# Side-chain substitutions in a minibinder against Thioredoxin-2

This site on Thioredoxin-2 from Myxococcota poses a mixed chemical problem. A largely nonpolar helical patch lies between a glutamine and two acidic residues on one side and a lysine-bearing loop on the other. A binder has to cover the nonpolar surface while offering partners to any polar groups it removes from water.

Target sequence: MADAGSDKTYEDLVDQDQVEAIMSPEGGAAVIDFWSPSCGPCMAMASDFAHVAGQFDPEEVRFCKVNTASHGYLAAPFKIMSVPTILFVLDGEVLDAVVGRMDAKRLGSRAEWLLKKRQRRGKGLLGRLFG

Starting minibinder, 76 residues: MSEEEFEKLKEKFERLKKEYEELLKKGVNSWFAKRMFELLSEFVENPNSSYMPPEAYLEYIDQFEKRVEKLKKKAQ

A model of the two together, with the target as the first chain:
């Protein structure tokens, strides 16, 4: 029998330093769910979010949540207008934002897309290498 | 928010703005600090059409102050 919350697959973002690290140029890939306890669709998505998060290596894609009711100031810099909103971030750049509930299949597909973006950017970034 | 609270927030923001701009001159910044500065600037300039309810900016400016103080320590 599973107990509530004992094996969490995502990070709760609760301070500015956590967000700063994600939004740094070397922050890697992150999927951020902005949610609220009073938001029905947010709560309906919660188990799917946790399940999908468990399918990824956290060193490759970090799954994160921001409770906008208790930590709204963390959401404000992103100008979150409604919940749920899920951001897909790579190295400090928001590559995609999805407003509204996502099912596990769509969430997994977008996270895999983000991971592939990270992997390709690492290879062809020659970013360093313009020549 | 009362007019008095707004004027106190404006005074605090102007002090923090000066401190933040000095940090920028030294090449010291952060993603969070930049975004917080932008939102506070928008609120002070036009409080009637701001992104958040006015009361939320009371906490927000305190969070900005914490970020500025942290950046000042990094600049030392």
């Amino acid at each position: 029998m599973a107990d509530a919350g004992s094996d969490k697959t995502y990070e709760d973002l609760v301070d500015q330093d956590q967000v700063e690290a994600i939004m740094s140029p070397e922050g890697g890939a992150a999927v951020i769910d902005f949610w609220s306890p009073s938001c029905g669709p947010c709560m309906a998505m919660a188990s799917d979010f946790a399940h999908v998060a468990g399918q990824f290596d956290p060193e490759e894609v970090r799954f994160c949540k921001v409770n906008t009711a208790s930590h709204g100031y963390l959401a404000a810099p992103f100008k979150i207008m409604s919940v749920p909103t899920i951001l897909f971030v790579l190295d400090g750049e928001v590559l995609d934002a999805v407003v509204g509930r996502m099912d596990a299949k769509r969430l997994g597909s977008r996270a895999e897309w983000l991971l592939k973006k990270r992997q390709r950017r690492g290879k062809g970034l020659l970013g360093r290498l313009f020549g | 928010m009362s007019e008095e609270e707004f004027e106190k927030l404006k005074e605090k923001f102007e002090r923090l703005k000066k401190e933040y701009e000095e940090l920028l001159k030294k090449g010291v910044n952060s993603w969070f600090a930049k975004r917080m500065f932008e939102l506070l600037s928008e609120f002070v300039e036009n409080p009637n059409s701001s992104y958040m309810p006015p009361e939320a900016y009371l906490e927000y400016i305190d969070q900005f102050e914490k970020r500025v103080e942290k950046l000042k320590k990094k600049a030392q």

All structures and binding outcomes described here come from computation, and none is measured. Target residues are labelled as such; all others belong to the binder.

In the starting model, binder helix 2 lies across target Ala76 and Pro77, the following loop meets target residues 79 to 81, and helix 3 faces target Gln16, Asp17 and Tyr73. Each new design is made from the working design, the best so far, and compared with it.

## 1. p.Phe32Trp and p.Leu39Phe

Together, p.Phe32Trp and p.Leu39Phe are predicted to diminish binding. Both enlarge helix 2 side chains. Trp32 gains a hydrogen bond to target Gln16, but the backbones of residues 31 and 32 lose theirs to target Glu20, and Phe39 lacks leucine's contact with target Lys79. The added bulk may unseat the helix, and neither substitution is kept.

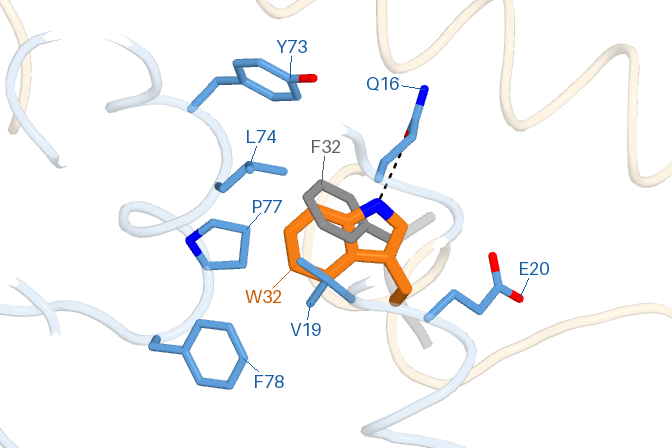
Close-up of p.Phe32Trp, with the old side chain gray, the new one orange, and target residues including Gln16, Glu20 and Pro77 blue. Here and below, any dashes link polar atoms that lie close in one sampled model; the discussion ignores those that don't recur across predictions.

## 2. p.Gln63Glu and p.Arg67Gln

With p.Gln63Glu and p.Arg67Gln in helix 3, predicted binding is reduced. Both original residues hydrogen-bond to target Gln16, which their replacements only graze. Neutral Gln67 also cannot reproduce arginine's salt bridge to target Asp17, and Ser30 loses its hydrogen bond to target Glu20. The starting sequence remains the working design.

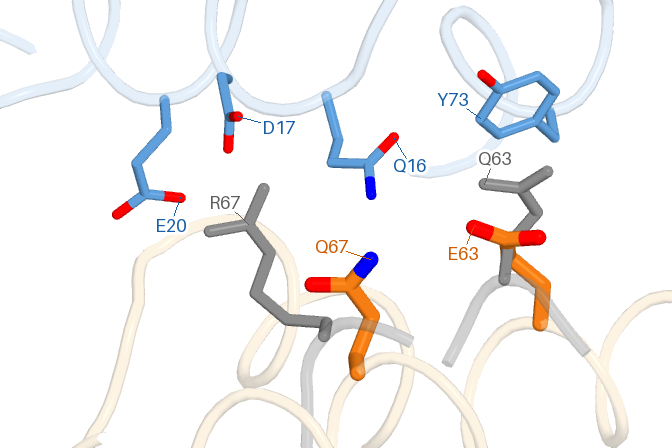
The p.Arg67Gln and p.Gln63Glu substitutions beside target Gln16, Asp17, Glu20 and Tyr73.

## 3. p.Phe32Trp and p.Arg67Gln

Combining p.Phe32Trp with p.Arg67Gln is predicted to be very damaging. Gln67 hydrogen-bonds to target Glu20 in place of arginine's links to target Gln16 and Asp17, while residues 30 to 32 all lose their hydrogen bonds to that glutamate. Arg35 also approaches the like charge of target Lys79. A disrupted polar network is a plausible cause, and the pair is dropped.

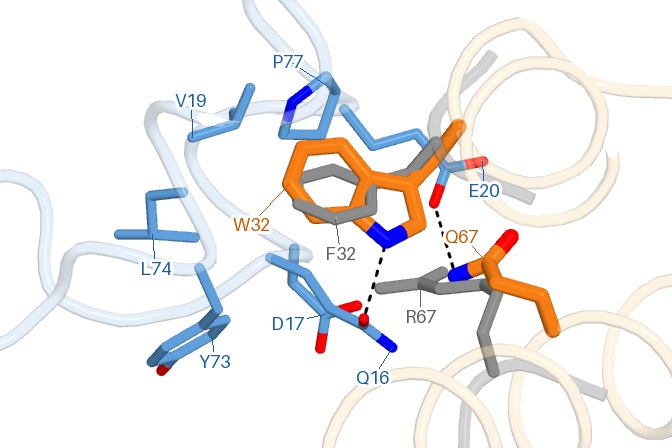
The p.Phe32Trp and p.Arg67Gln substitutions among target residues including Gln16, Asp17, Glu20 and Pro77.

## 4. p.Lys12Arg and p.Gln63Glu

Predicted binding is essentially unchanged by p.Lys12Arg and p.Gln63Glu, so the working design stands. Position 12, in helix 1, has no stable target contact with either side chain. Glu63, similar in shape to glutamine, retains the hydrogen bonds to target Gln16 and the packing against target Tyr73. This suggests that the loss in design 2 owes more to replacing Arg67.

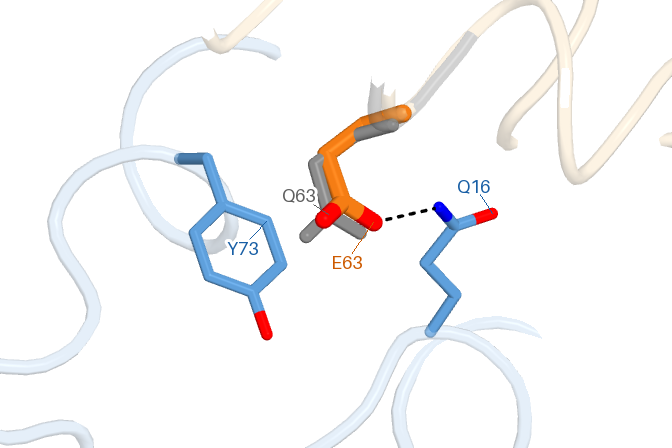
The p.Gln63Glu substitution with target Gln16 and Tyr73.

## 5. p.Met36Arg and p.Glu42Leu

A design carrying p.Met36Arg and p.Glu42Leu is much less likely to bind, by the model, and is discarded. In helix 2 of the working design, Met36 just brushes target Gln16 and Glu42 forms a salt bridge with target Lys79. The variant cannot be placed reliably, so its contacts are unknown. Removing the ion pair or introducing a charge near nonpolar surface could each be costly.

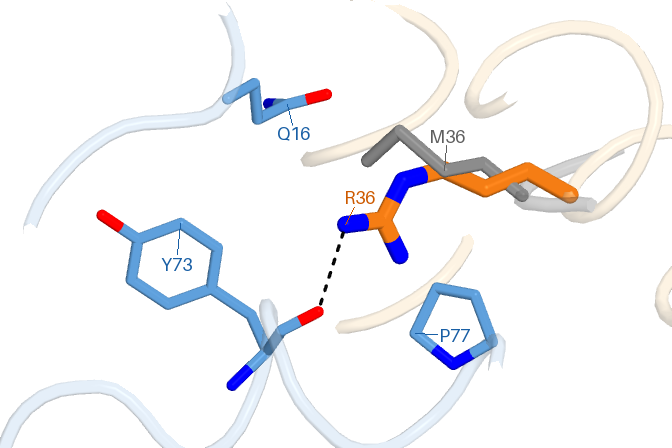
The p.Met36Arg substitution with target Gln16, Tyr73 and Pro77.

## 6. p.Leu39Phe and p.Gln63Phe

The substitutions p.Leu39Phe and p.Gln63Phe are predicted to diminish binding sharply. Phe39 adds contact with target Pro77, but Phe63, though still against target Tyr73, makes no hydrogen bonds to target Gln16. The salt bridge from Glu42 to target Lys79 also disappears. Extra nonpolar contact apparently fails to offset these polar losses, and neither ring is retained.

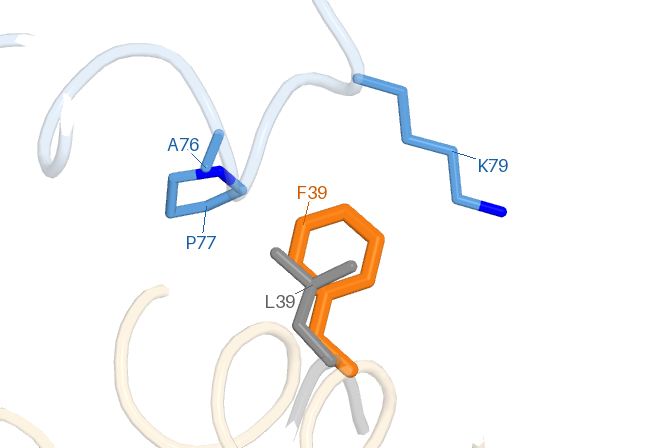
The p.Leu39Phe substitution beside target Ala76, Pro77 and Lys79.

## 7. p.Trp31Leu and p.Pro54Gly

Together, p.Trp31Leu and p.Pro54Gly are predicted to boost binding, and both enter the working design. Leu31, in helix 2, keeps contact with target Met23 and reaches target Gly92, but leaves target Pro77 and Phe78. Met36 now touches that proline, and Phe32 and Arg35 that phenylalanine, although the backbone hydrogen bonds to target Glu20 are lost.

Position 54, in helix 3, makes no lasting target contact before or after. Exchanging rigid proline for flexible glycine might let the binder settle differently, but the effects of the two substitutions cannot be separated.

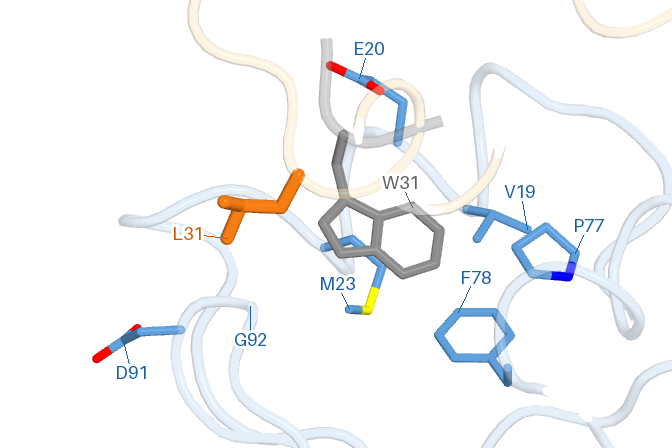
The p.Trp31Leu substitution among target residues including Met23, Pro77, Phe78 and Gly92.

## 8. p.Arg35Tyr and p.Glu42Asp

Introducing p.Arg35Tyr and p.Glu42Asp into helix 2 is predicted to be very harmful. Tyr35 rests on target Ala76 and Pro77, whereas arginine covers target Pro77 and Phe78. Asp42 keeps its negative charge but loses the salt bridge to target Lys79, plausibly because it is one methylene shorter than glutamate. Either substitution could contribute, and both are set aside.

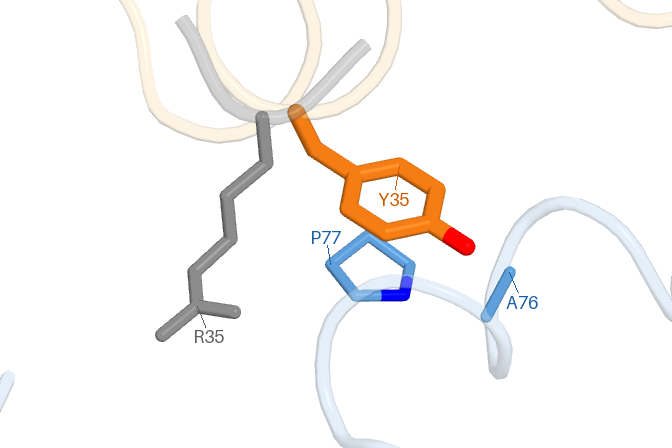
The p.Arg35Tyr substitution near target Ala76 and Pro77, with the old binder overlaid on the new pose.

## 9. p.Gln63Glu and p.Arg67Lys

With p.Gln63Glu and p.Arg67Lys, predicted binding is greatly reduced, and the working design stays as it is. Glu63 preserves glutamine's contacts. Lys67 forms salt bridges with target Asp17 and Glu20, but gives up arginine's packing against target Gln16 and its hydrogen bond to that residue's backbone. Given design 4, position 67 is the likelier cause: positive charge alone seems not to replace the broad, flat guanidinium group.

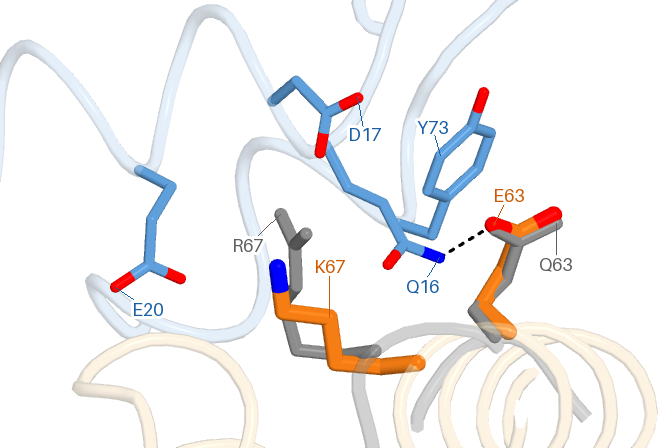
The p.Arg67Lys and p.Gln63Glu substitutions with target Gln16, Asp17, Glu20 and Tyr73.

## 10. p.Arg35Leu and p.Tyr60Met

The pair p.Arg35Leu and p.Tyr60Met makes the design less likely to bind, by the model, and is not adopted. Leu35 touches target Pro77 and Phe78 as arginine does. In helix 3, Met60 retains target Tyr73 and Pro77 but loses target Ala76, while Tyr51 stops packing against target Ile80. A flexible chain may cover this patch less well than a ring, though position 60 is not tested alone.

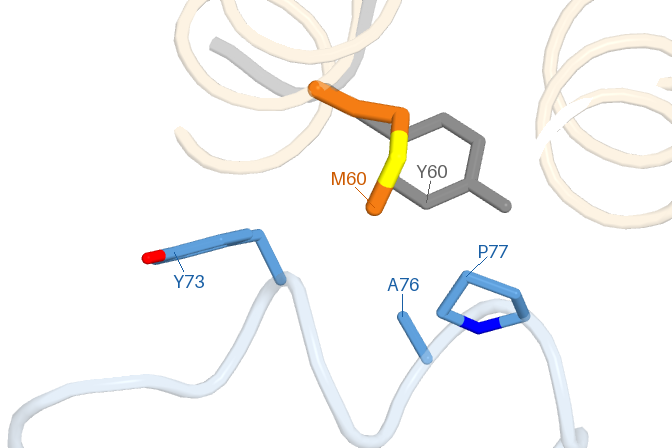
The p.Tyr60Met substitution beside target Tyr73, Ala76 and Pro77.

## 11. p.Tyr51Ile and p.Arg67Tyr

In combination, p.Tyr51Ile and p.Arg67Tyr are predicted to be severely damaging, and neither is kept. Tyr51 lies against target Ala76, Lys79, Ile80 and Met81 and hydrogen-bonds to the backbone of target Ile80, while Arg67 pairs with target Asp17. The model finds no dependable arrangement for the variant. Since isoleucine lacks a hydroxyl and tyrosine a positive charge, both edges of the interface may suffer at once.

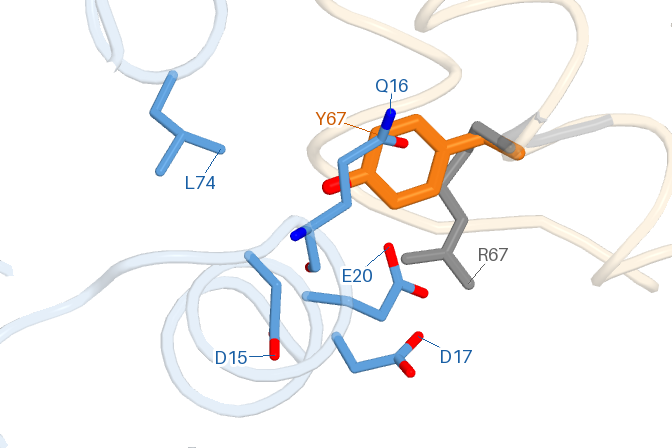
The p.Arg67Tyr substitution near target residues including Gln16, Asp17 and Glu20, with the variant overlaid on the earlier design's pose.

## 12. p.Leu39Phe and p.Gln63Leu

Predicted binding is strongly reduced by p.Leu39Phe and p.Gln63Leu. Phe39 gains target Pro77, but Arg35 and Met36 lose it, suggesting that the ring displaces its neighbors. Leu63 maintains contact with target Tyr73 without the hydrogen bonds to target Gln16. The pattern echoes design 6, and the pair is discarded.

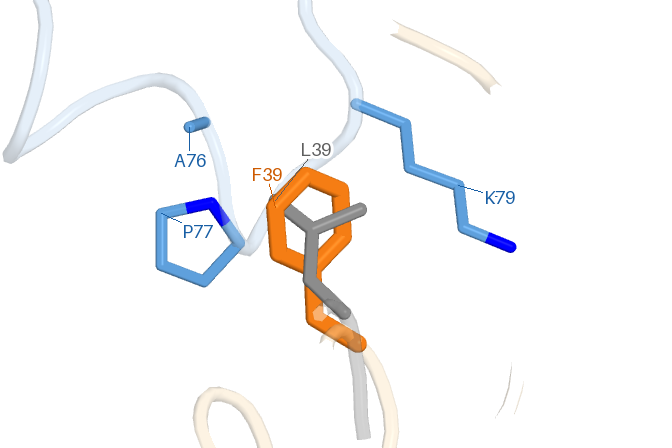
The p.Leu39Phe substitution with target Ala76, Pro77 and Lys79.

## 13. p.Leu31Trp and p.Met52Ala

Combining p.Leu31Trp with p.Met52Ala is predicted to be highly advantageous, and this becomes the working design, with Gly54 retained. The restored tryptophan spreads over target Val19, Met23, Pro77 and Phe78, a nonpolar cluster suited to its large ring. The backbones of residues 31 and 32 again hydrogen-bond to target Glu20.

In the loop, Ala52 gives up methionine's contact with target Ala76; elsewhere, Leu39 reaches target Lys79 and Glu59 reaches target Tyr73. The smaller residue may let the binder seat better, but the gain belongs to the pair.

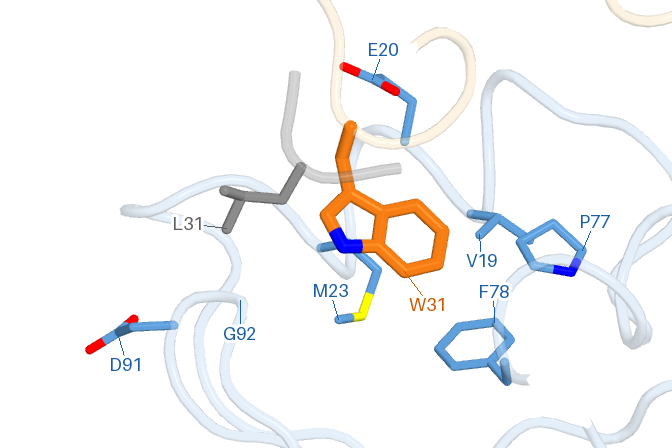
The p.Leu31Trp substitution among target residues including Val19, Glu20, Met23, Pro77 and Phe78.

## 14. p.Tyr51Lys and p.Tyr60Thr

The substitutions p.Tyr51Lys and p.Tyr60Thr are predicted to diminish binding greatly. Tyr51 covers the target loop and Tyr60 meets target Tyr73 and Ala76, whereas neither replacement holds a stable contact. Lysine probably favors solvent, and threonine may be too short to reach. Both tyrosines stay in the working design.

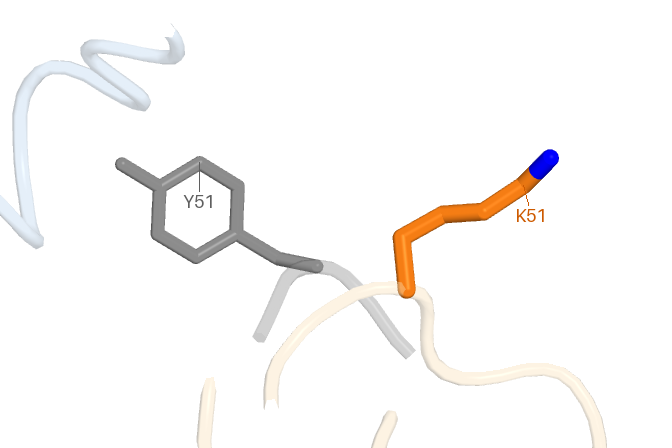
The p.Tyr51Lys substitution, with the old binder overlaid on the new pose and no target residue near enough to draw.

## 15. p.Glu5Gln and p.Gln63Glu

Together, p.Glu5Gln and p.Gln63Glu are predicted to be harmless, but bring no clear gain and are not carried forward. Position 5, in helix 1, does not engage the target in either form. Glu63 again preserves the contacts with target Gln16 and Tyr73, consistent with shape and hydrogen bonding mattering more here than charge.

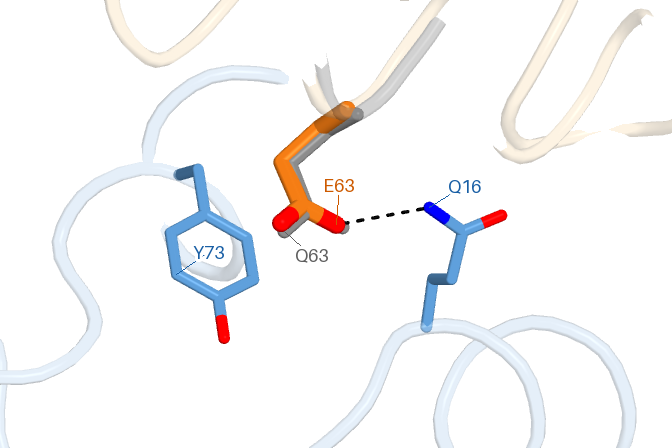
The p.Gln63Glu substitution beside target Gln16 and Tyr73.

## 16. p.Met36Ile and p.Gln63Met

With p.Met36Ile and p.Gln63Met, the design is far less likely to bind, by the model, and is set aside. Ile36 touches target Pro77 as methionine does. Met63 keeps its backbone hydrogen bond to target Gln16 but replaces the side-chain bond with packing, and Arg67 loses contact with target Glu20. The missing polar group fits designs 6 and 12, although branched isoleucine could also disturb helix 2.

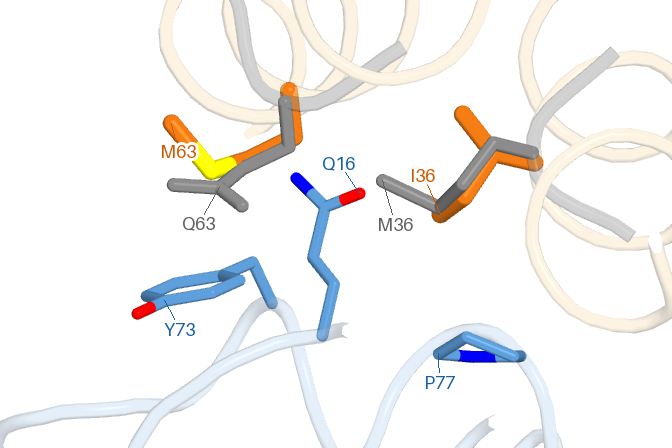
The p.Gln63Met and p.Met36Ile substitutions with target Gln16, Tyr73 and Pro77.

## 17. p.Ser30Asp and p.Gln63Glu

The pair p.Ser30Asp and p.Gln63Glu is predicted to be tolerated, with binding about level, so the working design is retained. Glu63 conserves the existing contacts. In the loop before helix 2, Asp30 trades serine's hydrogen bond to target Glu20 for packing that brings two negative charges together. The contacts do not explain why this has no evident cost.

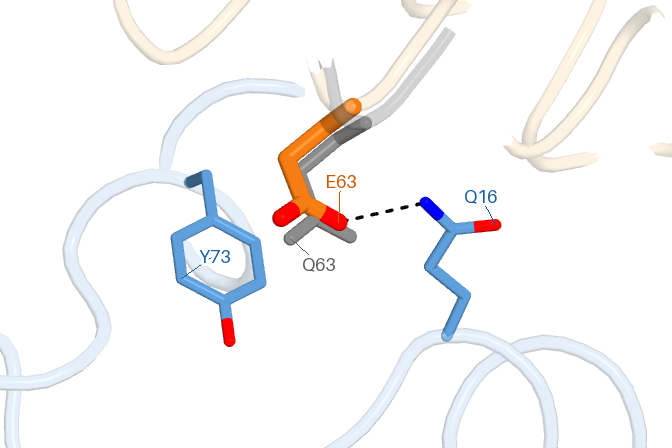
The p.Gln63Glu substitution next to target Gln16 and Tyr73.

## 18. p.Ser30Lys and p.Leu39Met

Introducing p.Ser30Lys and p.Leu39Met is predicted to be very harmful, and neither is adopted. Lys30 rests against target Glu20 without a hydrogen bond or salt bridge; Arg67 pairs with that glutamate instead. Met39 keeps target Ala76 but loses target Lys79. Because design 17 tolerates losing serine's hydrogen bond, lysine's size or charge, or altered packing at position 39, is a likelier explanation.

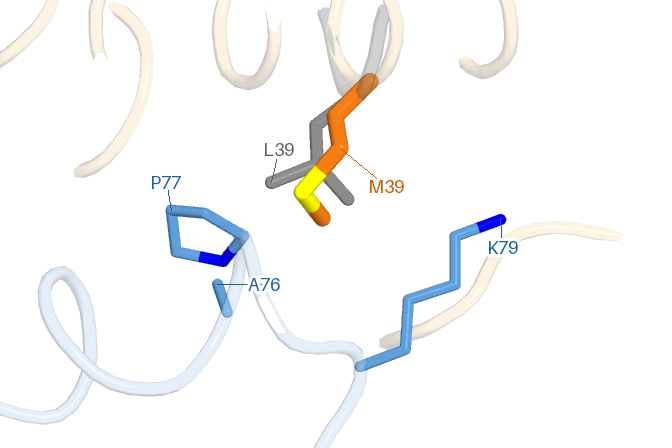
The p.Leu39Met substitution beside target Ala76, Pro77 and Lys79.

## The resulting binder and the preferences of the site

Design 13 is the best overall, with predicted binding greatly improved over the start and a confidently modelled interface. Because position 31 returns to tryptophan, its only net substitutions are p.Met52Ala and p.Pro54Gly. Neither new residue has a stable target contact, so their joint benefit is presumably indirect, perhaps through the shape of the loop and the start of helix 3.

Final sequence: MSEEEFEKLKEKFERLKKEYEELLKKGVNSWFAKRMFELLSEFVENPNSSYAPGEAYLEYIDQFEKRVEKLKKKAQ

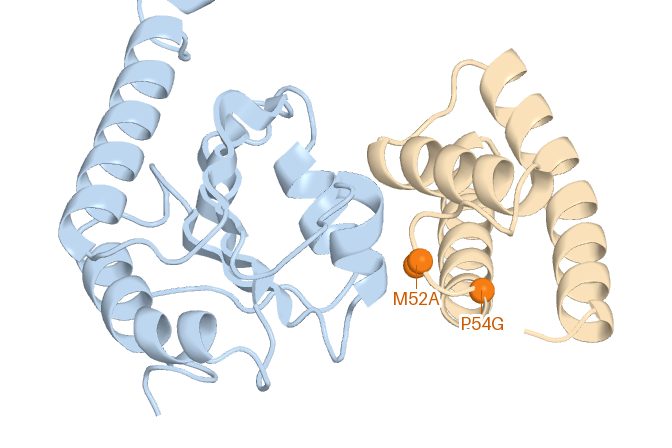
The whole final complex, with the target pale blue, the binder pale orange and the side chains that differ from the start as orange spheres.

The predictions favor a nonpolar center with well-matched polar edges, although the paired substitutions leave each residue's role an inference. In the center, Trp31, Phe32, Arg35, Met36 and Leu39 cover the surface around target Ala76 and Pro77, and aromatic Tyr60 meets target Tyr73. At the target loop, they favor the ring and hydroxyl of Tyr51 and an acid at position 42 long enough to reach target Lys79, with small residues at 52 and 54.

At the acidic edge, the favored arrangement has glutamine or glutamate at 63 for target Gln16, arginine at 67 alongside Lys70 for target Asp17, and the backbone of residues 31 and 32 bonded to target Glu20. The predictions argue against nonpolar residues at 63, larger rings at 32 or 39, loss of the tyrosines at 51 and 60, a shorter or uncharged residue at 42, and replacement of Arg67, even by lysine.